# Reading a nanobody interface with a cystatin domain

The target is a cystatin domain-containing protein from Diphyllobothriidae: MPGGWRPLSQVEMNSETFREAVTASLEELGDESRGCCSYFLQKVLSGTQQTVAGVRYEWFMKVYPVLLSSNRGCAEVCNAASEETPTYSASAWVKPYADPKKVEVSVRQV

The starting nanobody is: EVQLVESGGGVVQPGRSLRLSCAASGFTFSDYVMHWVRQAPGKGLEWIGNIFPDGGKLYNPSLKSLVTISRDDSTNTLYLQMNSLRAEDTAIYYCARPDDDDNFVVQDPRDFAYWGKGTLVTVSS

The predicted pose of the binder on its target:
């Protein structure tokens, strides 16, 4: 069994594979908004990684929306009216190669 | 002691390209994630993108087709290449560095500790 879960270090947070994981999670949020907004990382709060075939990540992050549409309901879909930046829980598997896609991601607001 | 000095701004015609520079001193430039931010007249701060010590980059999705960020660690210089400029790209452009304990994936300009004075880019006929 590859090593257990361990905290993300600053070096690992700056790694190419973690950048891929974060990018995929923001794109997933954008896709879920169905064109209402783009999402931008404010801050990674904490996280862990596990070395497998590739790397698995679990992390918490502050992410803010920027509205792309004034359509009714987009502010609510994107939670764009909140004064506090929402917190999200995310997980990703960054594979050594695409099969069928290189990064499998899950993200939800907490 | 930390200093960031932007240059390369000016008046440019729509459709043209422009390269901005940021000269850094007072810290080990090669160790830090560096950022570009802009502020158009009457608007808030807009994060453009960043570049990591290893050369990896993240961009604001709405701008990523228009800009390229690069760095030269041997001259402590950060660059922003902008293409196909439009009137809405008129802004003051800043380079910025995070605080020592925030040197990772950060895209919110409100949290950056060190800023240059900015360089004005005006896109006008």

The site spans helical target residues, including Gln10, Met13, Asn14, Arg19 and Val22, and strand residues, including Phe40, Leu41, Gln42 and Tyr64. Numbering runs sequentially along each chain and follows no antibody scheme.

All structures here are computer models, and the binding effects are predicted from them, not measured. Each candidate is made by editing the reference, the best binder so far, and is compared with it.

## 1. P53V/V105W

Binder Pro53 in CDR2 becomes valine, and Val105 in CDR3 becomes tryptophan. The starting nanobody cannot be placed reliably on the target, so their original contacts are unknown.

Predicted binding is greatly improved, and this candidate becomes the reference. Trp105 lies against target Arg19, Val22 and Leu41 and hydrogen-bonds to the Met13 backbone, while Val53 makes no consistent contact. The large indole plausibly anchors the loop between helix and strand, although the two edits are not tested separately.

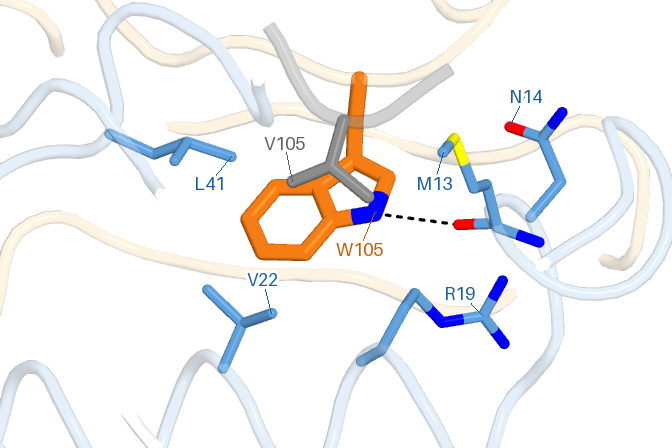
V105W, with the old side chain in gray, the new one in orange, and target Met13, Asn14, Arg19, Val22 and Leu41 in blue. Here and below, any dashes link polar atoms that lie close in one sampled model; a bond that most other predictions lack is treated as absent in the text.

## 2. F104T/D108L

Both edits fall in CDR3, where Phe104 rests on target Met13, and Asp108 lies against target Gln42 and Tyr64, hydrogen-bonding to the glutamine.

Predicted affinity falls, so neither is kept. Thr104 and Leu108 touch the same partners, and binder Phe52 gains contact with target Asn14. Leucine cannot supply the hydrogen bond to Gln42, which may explain part of the loss.

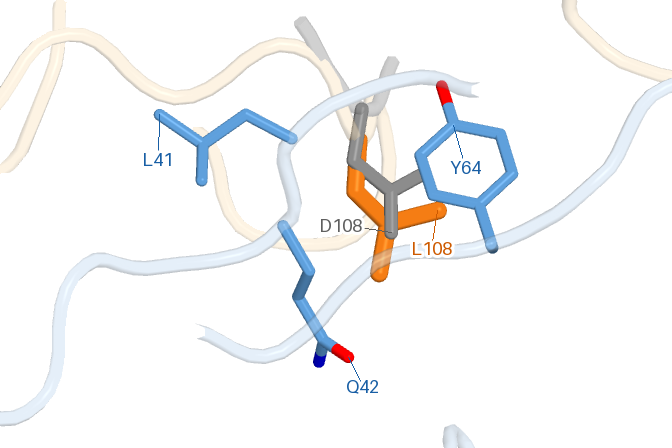
D108L beside target Leu41, Gln42 and Tyr64.

## 3. F104V

Binder Phe104, in contact with target Met13, now changes alone, to valine.

Computed binding goes up, and the edit joins the reference. Val104 touches both Gln10 and Met13 on the target. Its neighbor Trp105 now meets target Asn14 and hydrogen-bonds to it through its own backbone. A compact nonpolar side chain probably lets this stretch of loop settle closer to the helix.

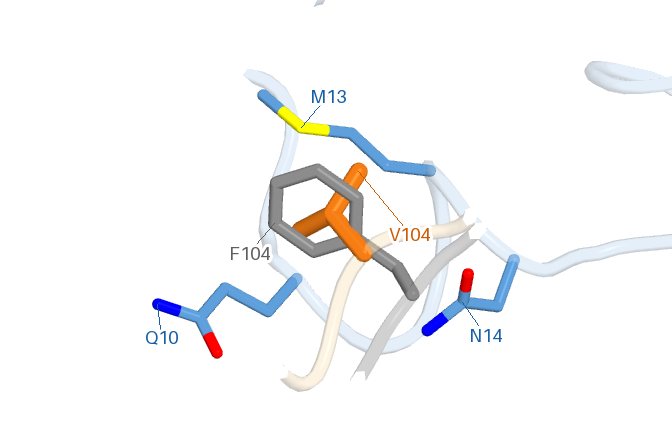
F104V with target Gln10, Met13 and Asn14.

## 4. D54W

Asp54 in CDR2 forms a salt bridge with target Arg19. This candidate puts tryptophan there.

The edit is predicted to weaken binding greatly and is dropped. Trp54 lies against Arg19, but the charge pairing is gone, and binder Trp105 no longer packs against target Asn14. An aromatic face seems a poor substitute for the carboxylate.

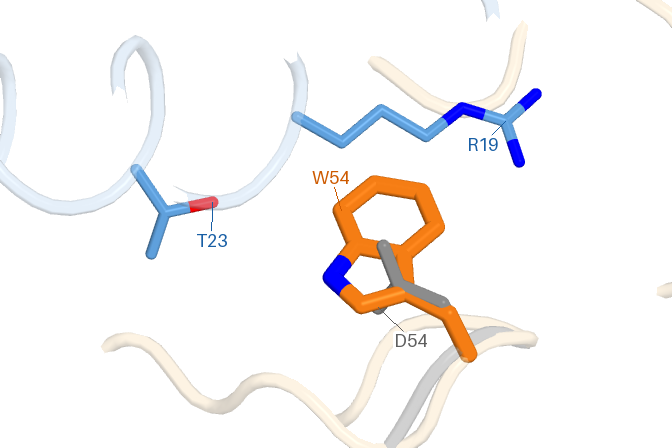
D54W near target Arg19 and Thr23, with the old binder overlaid on the new pose.

## 5. D54E/V104Y

Binder Asp54, paired with target Arg19, lengthens to glutamate. Val104, which sits against target Gln10 and Met13, becomes tyrosine.

Predicted binding is reduced, and the reference stands. Glu54 keeps the salt bridge, but Tyr104 only grazes target Gln10, Asn14, Lys43 and Val44, and the binder's Trp105 backbone loses its bond to Asn14. This fits a preference for a small residue at 104, though the longer acid may also contribute.

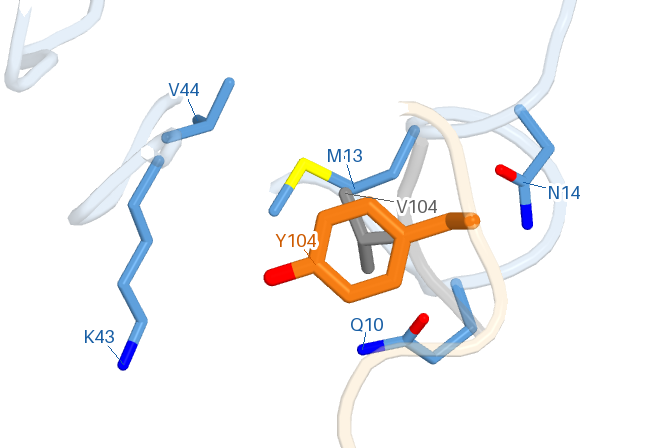
V104Y among target Gln10, Met13, Asn14, Lys43 and Val44.

## 6. Y32F/V106T

Tyr32 in CDR1, which has no lasting target contact, becomes phenylalanine. Val106 in CDR3, which rests against target Gln42, becomes threonine.

Predicted affinity rises, and both edits enter the reference. Thr106 hydrogen-bonds to the target backbone at Leu41 and Gln42, while Phe32 still has no steady partner. Threonine keeps valine's branched shape and adds a hydroxyl suited to exposed strand backbone. That is a plausible source of the gain, but an indirect effect of Phe32 cannot be excluded.

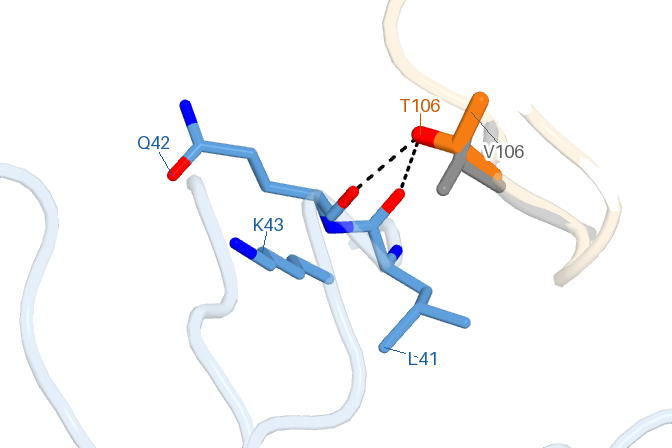
V106T alongside target Leu41, Gln42 and Lys43.

## 7. F52V

Phe52 in CDR2 lies against target Arg19 and is replaced by valine.

Computed binding goes down sharply, so phenylalanine stays. Val52 still reaches Arg19, but binder Val104 loses contact with target Met13. A flat ring can cover an arginine and attract its charge, and valine probably offers too little of either.

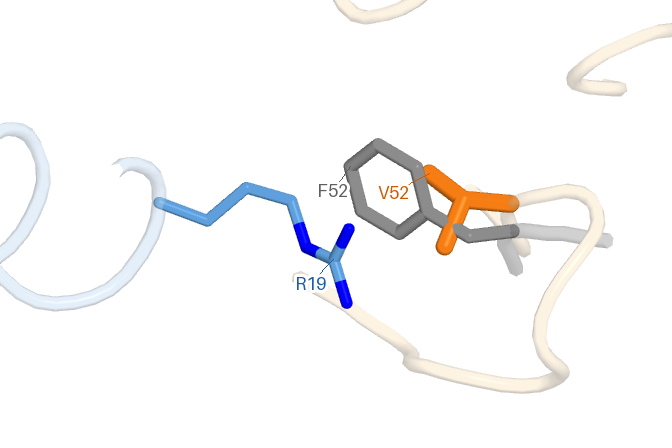
F52V next to target Arg19.

## 8. D54W

Tryptophan again replaces binder Asp54, the partner of target Arg19, now in a reference carrying Phe32 and Thr106.

Predicted binding is again greatly reduced, and the edit is discarded. This time no reliable bound arrangement emerges. The added strand hydrogen bonds apparently cannot compensate for replacing the acid.

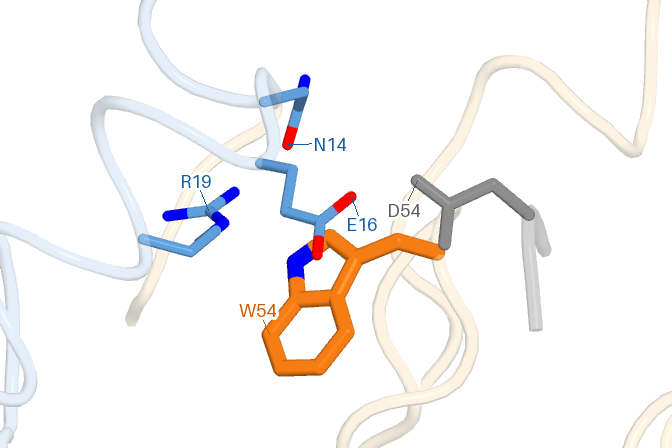
D54W with target Asn14, Glu16 and Arg19.

## 9. R110I

Arg110 in CDR3, which only brushes target Gln42 and Thr85, becomes isoleucine.

Predicted affinity falls steeply, and the reference is retained. Ile110 has no steady contact, and the nanobody shifts. New interactions appear, including a salt bridge from binder Asp111 to target Lys43, but binder Thr106 loses its bond to target Leu41, and packing on target Gln10 and Asn14 diminishes. The arginine's faint contacts do not explain so large an effect; it may support the loop's shape.

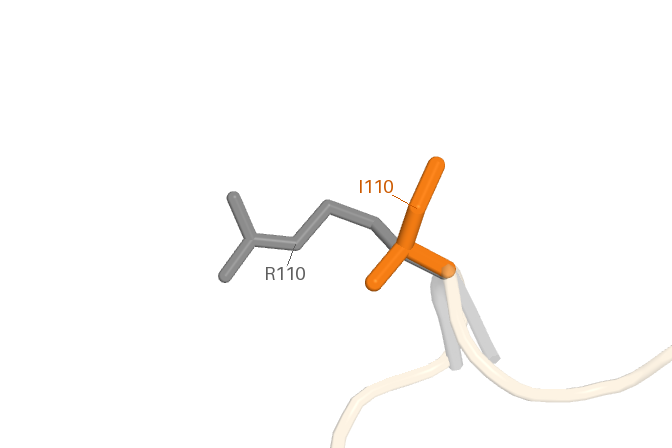
R110I, with the old binder overlaid on the new pose and no target residue near enough to draw.

## 10. L58D/R110Q

Binder Leu58, in marginal contact with target Thr23, becomes aspartate. Arg110, at the fringe of target Gln42 and Thr85, becomes glutamine.

The pair is predicted to impair binding severely and is not kept. Neither new residue holds a target contact, and the binder moves. Its Trp47 and Asn60 leave target Phe40, and its Trp105 loses the bond to target Met13, despite new contacts elsewhere. An indirect role for Arg110 again fits, but L58D could share the blame.

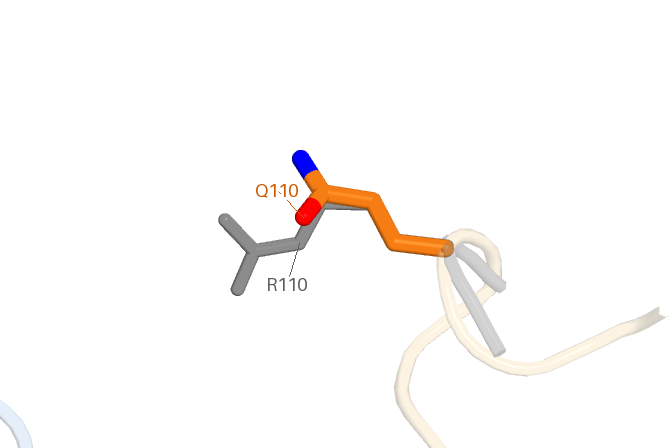
R110Q, with the old binder superimposed on the new pose and no target residue within drawing range.

## 11. F52D

Aspartate replaces binder Phe52, the ring that rests on target Arg19.

Computed binding goes far down, leaving the reference in place. The model gives no dependable pose from which to read contacts. Although an acid can pair with arginine, binder Asp54 already does so, and position 52 seems to need a broad packing surface.

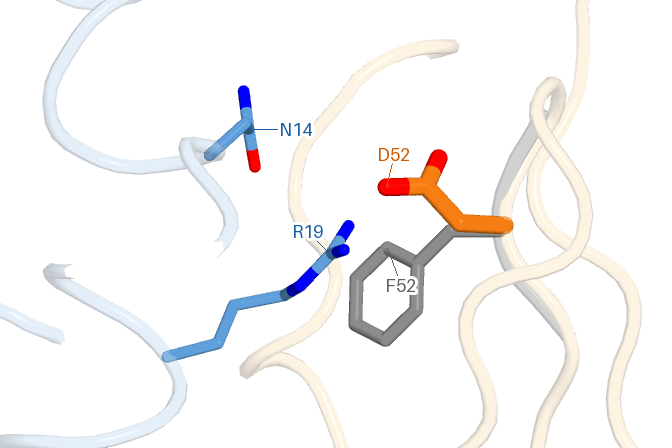
F52D overlaid on the earlier design's pose, near target Asn14 and Arg19.

## 12. N103S/W105H

Binder Asn103 touches target Gln10 and bonds through its backbone to target Asn14. Binder Trp105 contacts target Asn14, Arg19, Val22 and Leu41, with hydrogen bonds to Met13 and Asn14. They become serine and histidine.

Predicted binding is reduced, and both edits are set aside. Ser103 hydrogen-bonds to Gln10 and His105 to Asn14, but the packing across helix and strand disappears. Histidine is probably too small and polar to fill the indole's place, though the serine's effect is not isolated.

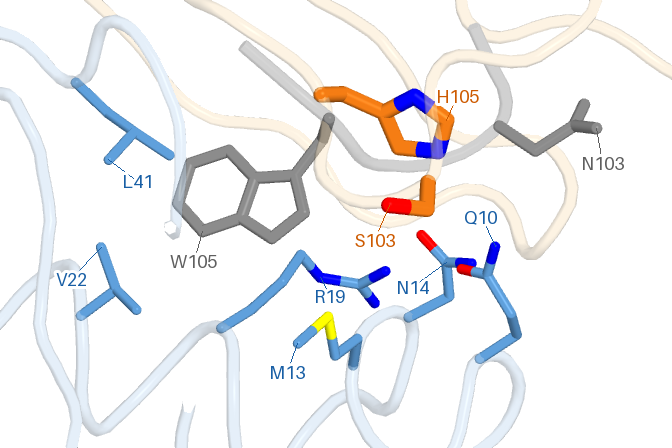
N103S/W105H with target Gln10, Met13, Asn14, Arg19, Val22 and Leu41.

## 13. Q107L/P109D

Binder Gln107 lies against target Phe40 and Leu41. Both its side chain and its backbone hydrogen-bond to the Leu41 backbone, and its backbone also bonds to target Tyr64. It becomes leucine, while binder Pro109, which skims Tyr64, becomes aspartate.

Predicted affinity falls sharply, so the reference holds. The candidate cannot be positioned with confidence. Leucine lacks the hydrogen-bonding amide, and replacing proline may loosen the loop; either could be responsible.

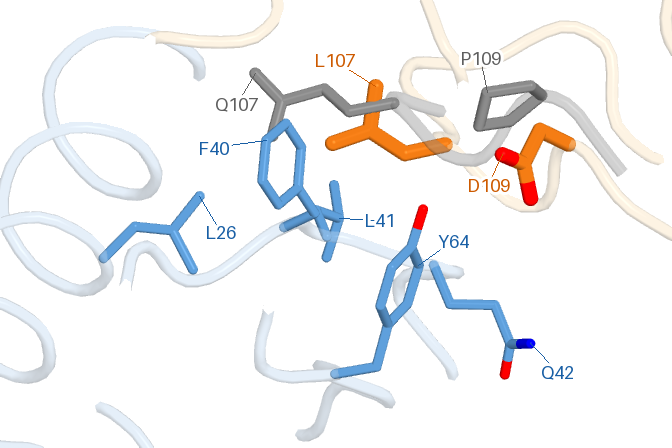
Q107L/P109D with target Leu26, Phe40, Leu41, Gln42 and Tyr64.

## 14. F52I/D54G

Both CDR2 partners of target Arg19 change: the Phe52 ring to isoleucine, and the salt-bridging Asp54 to glycine.

These edits are predicted to weaken binding greatly and are dropped. Ile52 still touches Arg19, but Gly54 has no stable contact. Binder Asn103 also loses target Gln10 and Asn14, and binder Val104 loses target Met13. The hold on Arg19 may therefore help to seat CDR3.

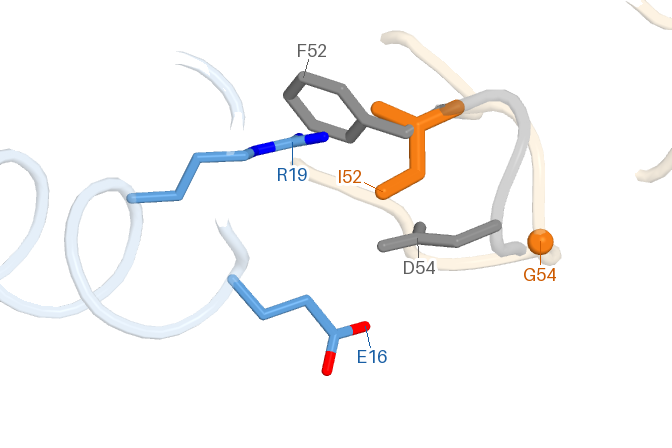
F52I/D54G beside target Glu16 and Arg19.

## 15. F52E/Q107I

Glutamate replaces binder Phe52, which covers target Arg19. Isoleucine replaces binder Gln107, which engages target Phe40, Leu41 and Tyr64.

Predicted binding is greatly reduced, and neither edit carries forward. No trustworthy pose is obtained. Removing the ring and the amide together plausibly disturbs both sides of the site, but their shares cannot be separated.

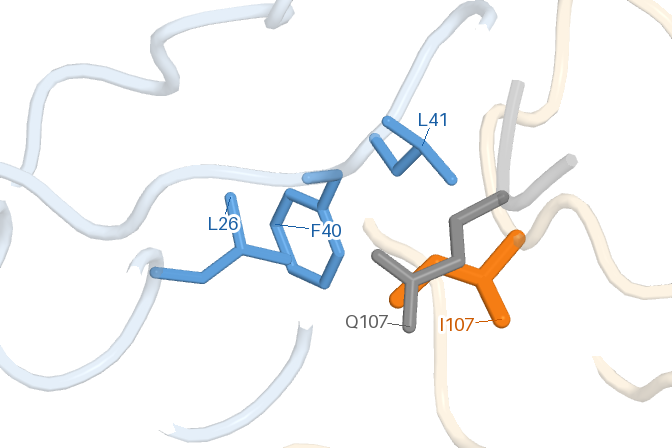
Q107I near target Leu26, Phe40 and Leu41.

## 16. D111N/F112L

In CDR3, Asp111 makes only glancing contact with target Gln42, and Phe112 has no regular target partner. They become asparagine and leucine.

Predicted binding is essentially unchanged, and the reference remains. Asn111 gains a hydrogen bond to the Gln42 backbone, while binder Asn103 loses contact with target Gln10. These changes may offset each other, or both may matter little.

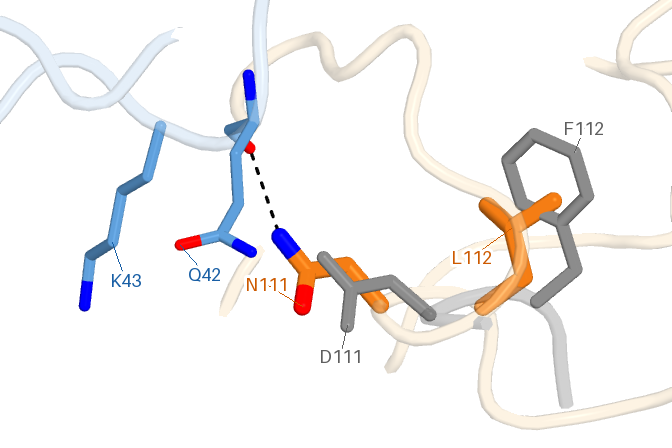
D111N/F112L with target Gln42 and Lys43.

## 17. Q107T

Binder Gln107 changes alone, to threonine, at its contact with target Phe40, Leu41 and Tyr64.

Computed binding goes down steeply, so glutamine is kept. Thr107 hydrogen-bonds to the target backbone at Leu41 and Gln42, but its backbone pairing moves from Leu41 to Gln42 and the pose shifts. Binder Asn103 loses target Gln10 and Asn14, and binder Trp105 trades packing on Asn14 for target Met13 and Phe18. Glutamine's reach probably lets the loop bind the strand while staying aligned with the helix.

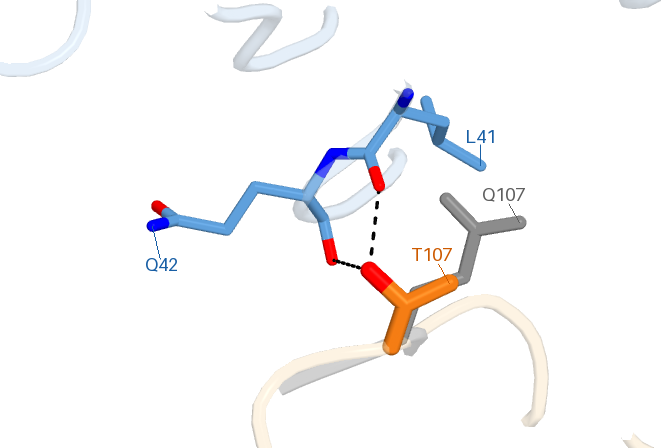
Q107T at target Leu41 and Gln42, with the old binder overlaid on the new pose.

## 18. T106S/D108G

Binder Thr106, bonded to the target backbone at Leu41 and Gln42, becomes serine. Asp108, which engages target Gln42 and Tyr64, becomes glycine.

Predicted affinity falls a long way, and the edits are discarded. The bound arrangement is too uncertain to interpret. Serine keeps a hydroxyl, but glycine removes the side chain that bonds to Gln42, and both edits may make the loop more flexible.

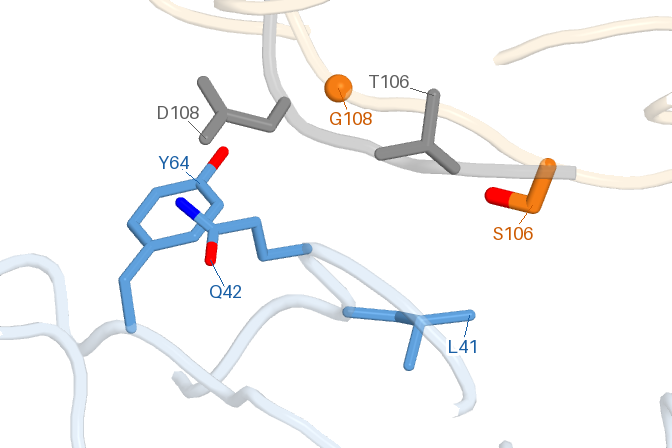
T106S/D108G overlaid on the earlier design's pose, with target Leu41, Gln42 and Tyr64.

## 19. F52Y/Q107W

Binder Phe52, against target Arg19, gains a hydroxyl as tyrosine. Gln107, the partner of target Phe40, Leu41 and Tyr64, becomes tryptophan.

The combination is predicted to impair binding greatly and is not adopted. Tyr52 touches target Asn14 and Arg19, while Trp107 meets target Leu41 and Val44 and pairs its backbone with that of Gln42. The binder shifts, its Asn103 loses target Gln10 and Asn14, and its Trp105 exchanges the bond to target Met13 for one to Val44. The resemblance to Q107T suggests a misaligned loop, but the effect of Tyr52 alone is unknown.

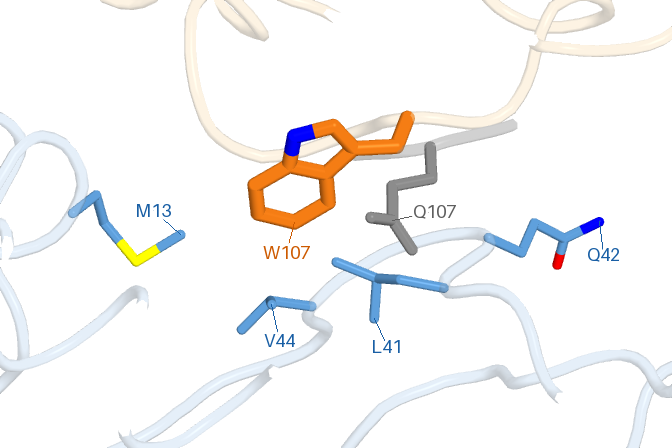
Q107W among target Met13, Leu41, Gln42 and Val44, with the old binder overlaid on the new pose.

## What the predictions favor

The best design of the series is candidate 6, which carries Y32F/P53V/F104V/V105W/V106T: EVQLVESGGGVVQPGRSLRLSCAASGFTFSDFVMHWVRQAPGKGLEWIGNIFVDGGKLYNPSLKSLVTISRDDSTNTLYLQMNSLRAEDTAIYYCARPDDDDNVWTQDPRDFAYWGKGTLVTVSS

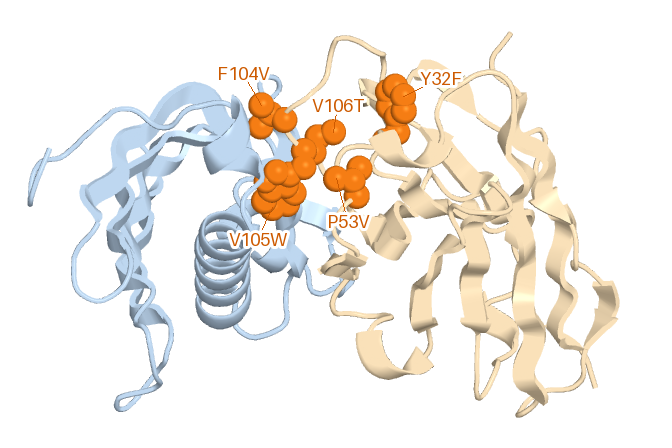
The whole complex, with the target in pale blue, the binder in pale orange and the side chains that differ from the start as orange spheres.

Its predicted binding is greatly improved over the start, and its interface is modelled with confidence. CDR3 residues 103 to 108 supply most contacts, CDR2 holds target Arg19, and framework Trp47, Asn60 and Pro61 rest on target Phe40. Binder Phe32 and Val53 are carried along with no demonstrated role of their own.

On the helical side, the predictions favor a large aromatic residue at binder position 105, with tryptophan reaching from target Asn14 to Leu41, and a compact nonpolar valine beside it at 104. Target Arg19 is best served by a ring at binder position 52 together with an acid at 54. Along the strands, the favored binder residues are polar: Thr106 and Gln107 bond to the target backbone, and Asp108 bonds to target Gln42.

The predictions argue against an aliphatic or acidic residue at binder position 52, loss of the charge at 54, a bulky ring at 104 and replacement of Gln107. They also favor keeping Arg110, a reminder that a residue with little direct contact is not necessarily free to change.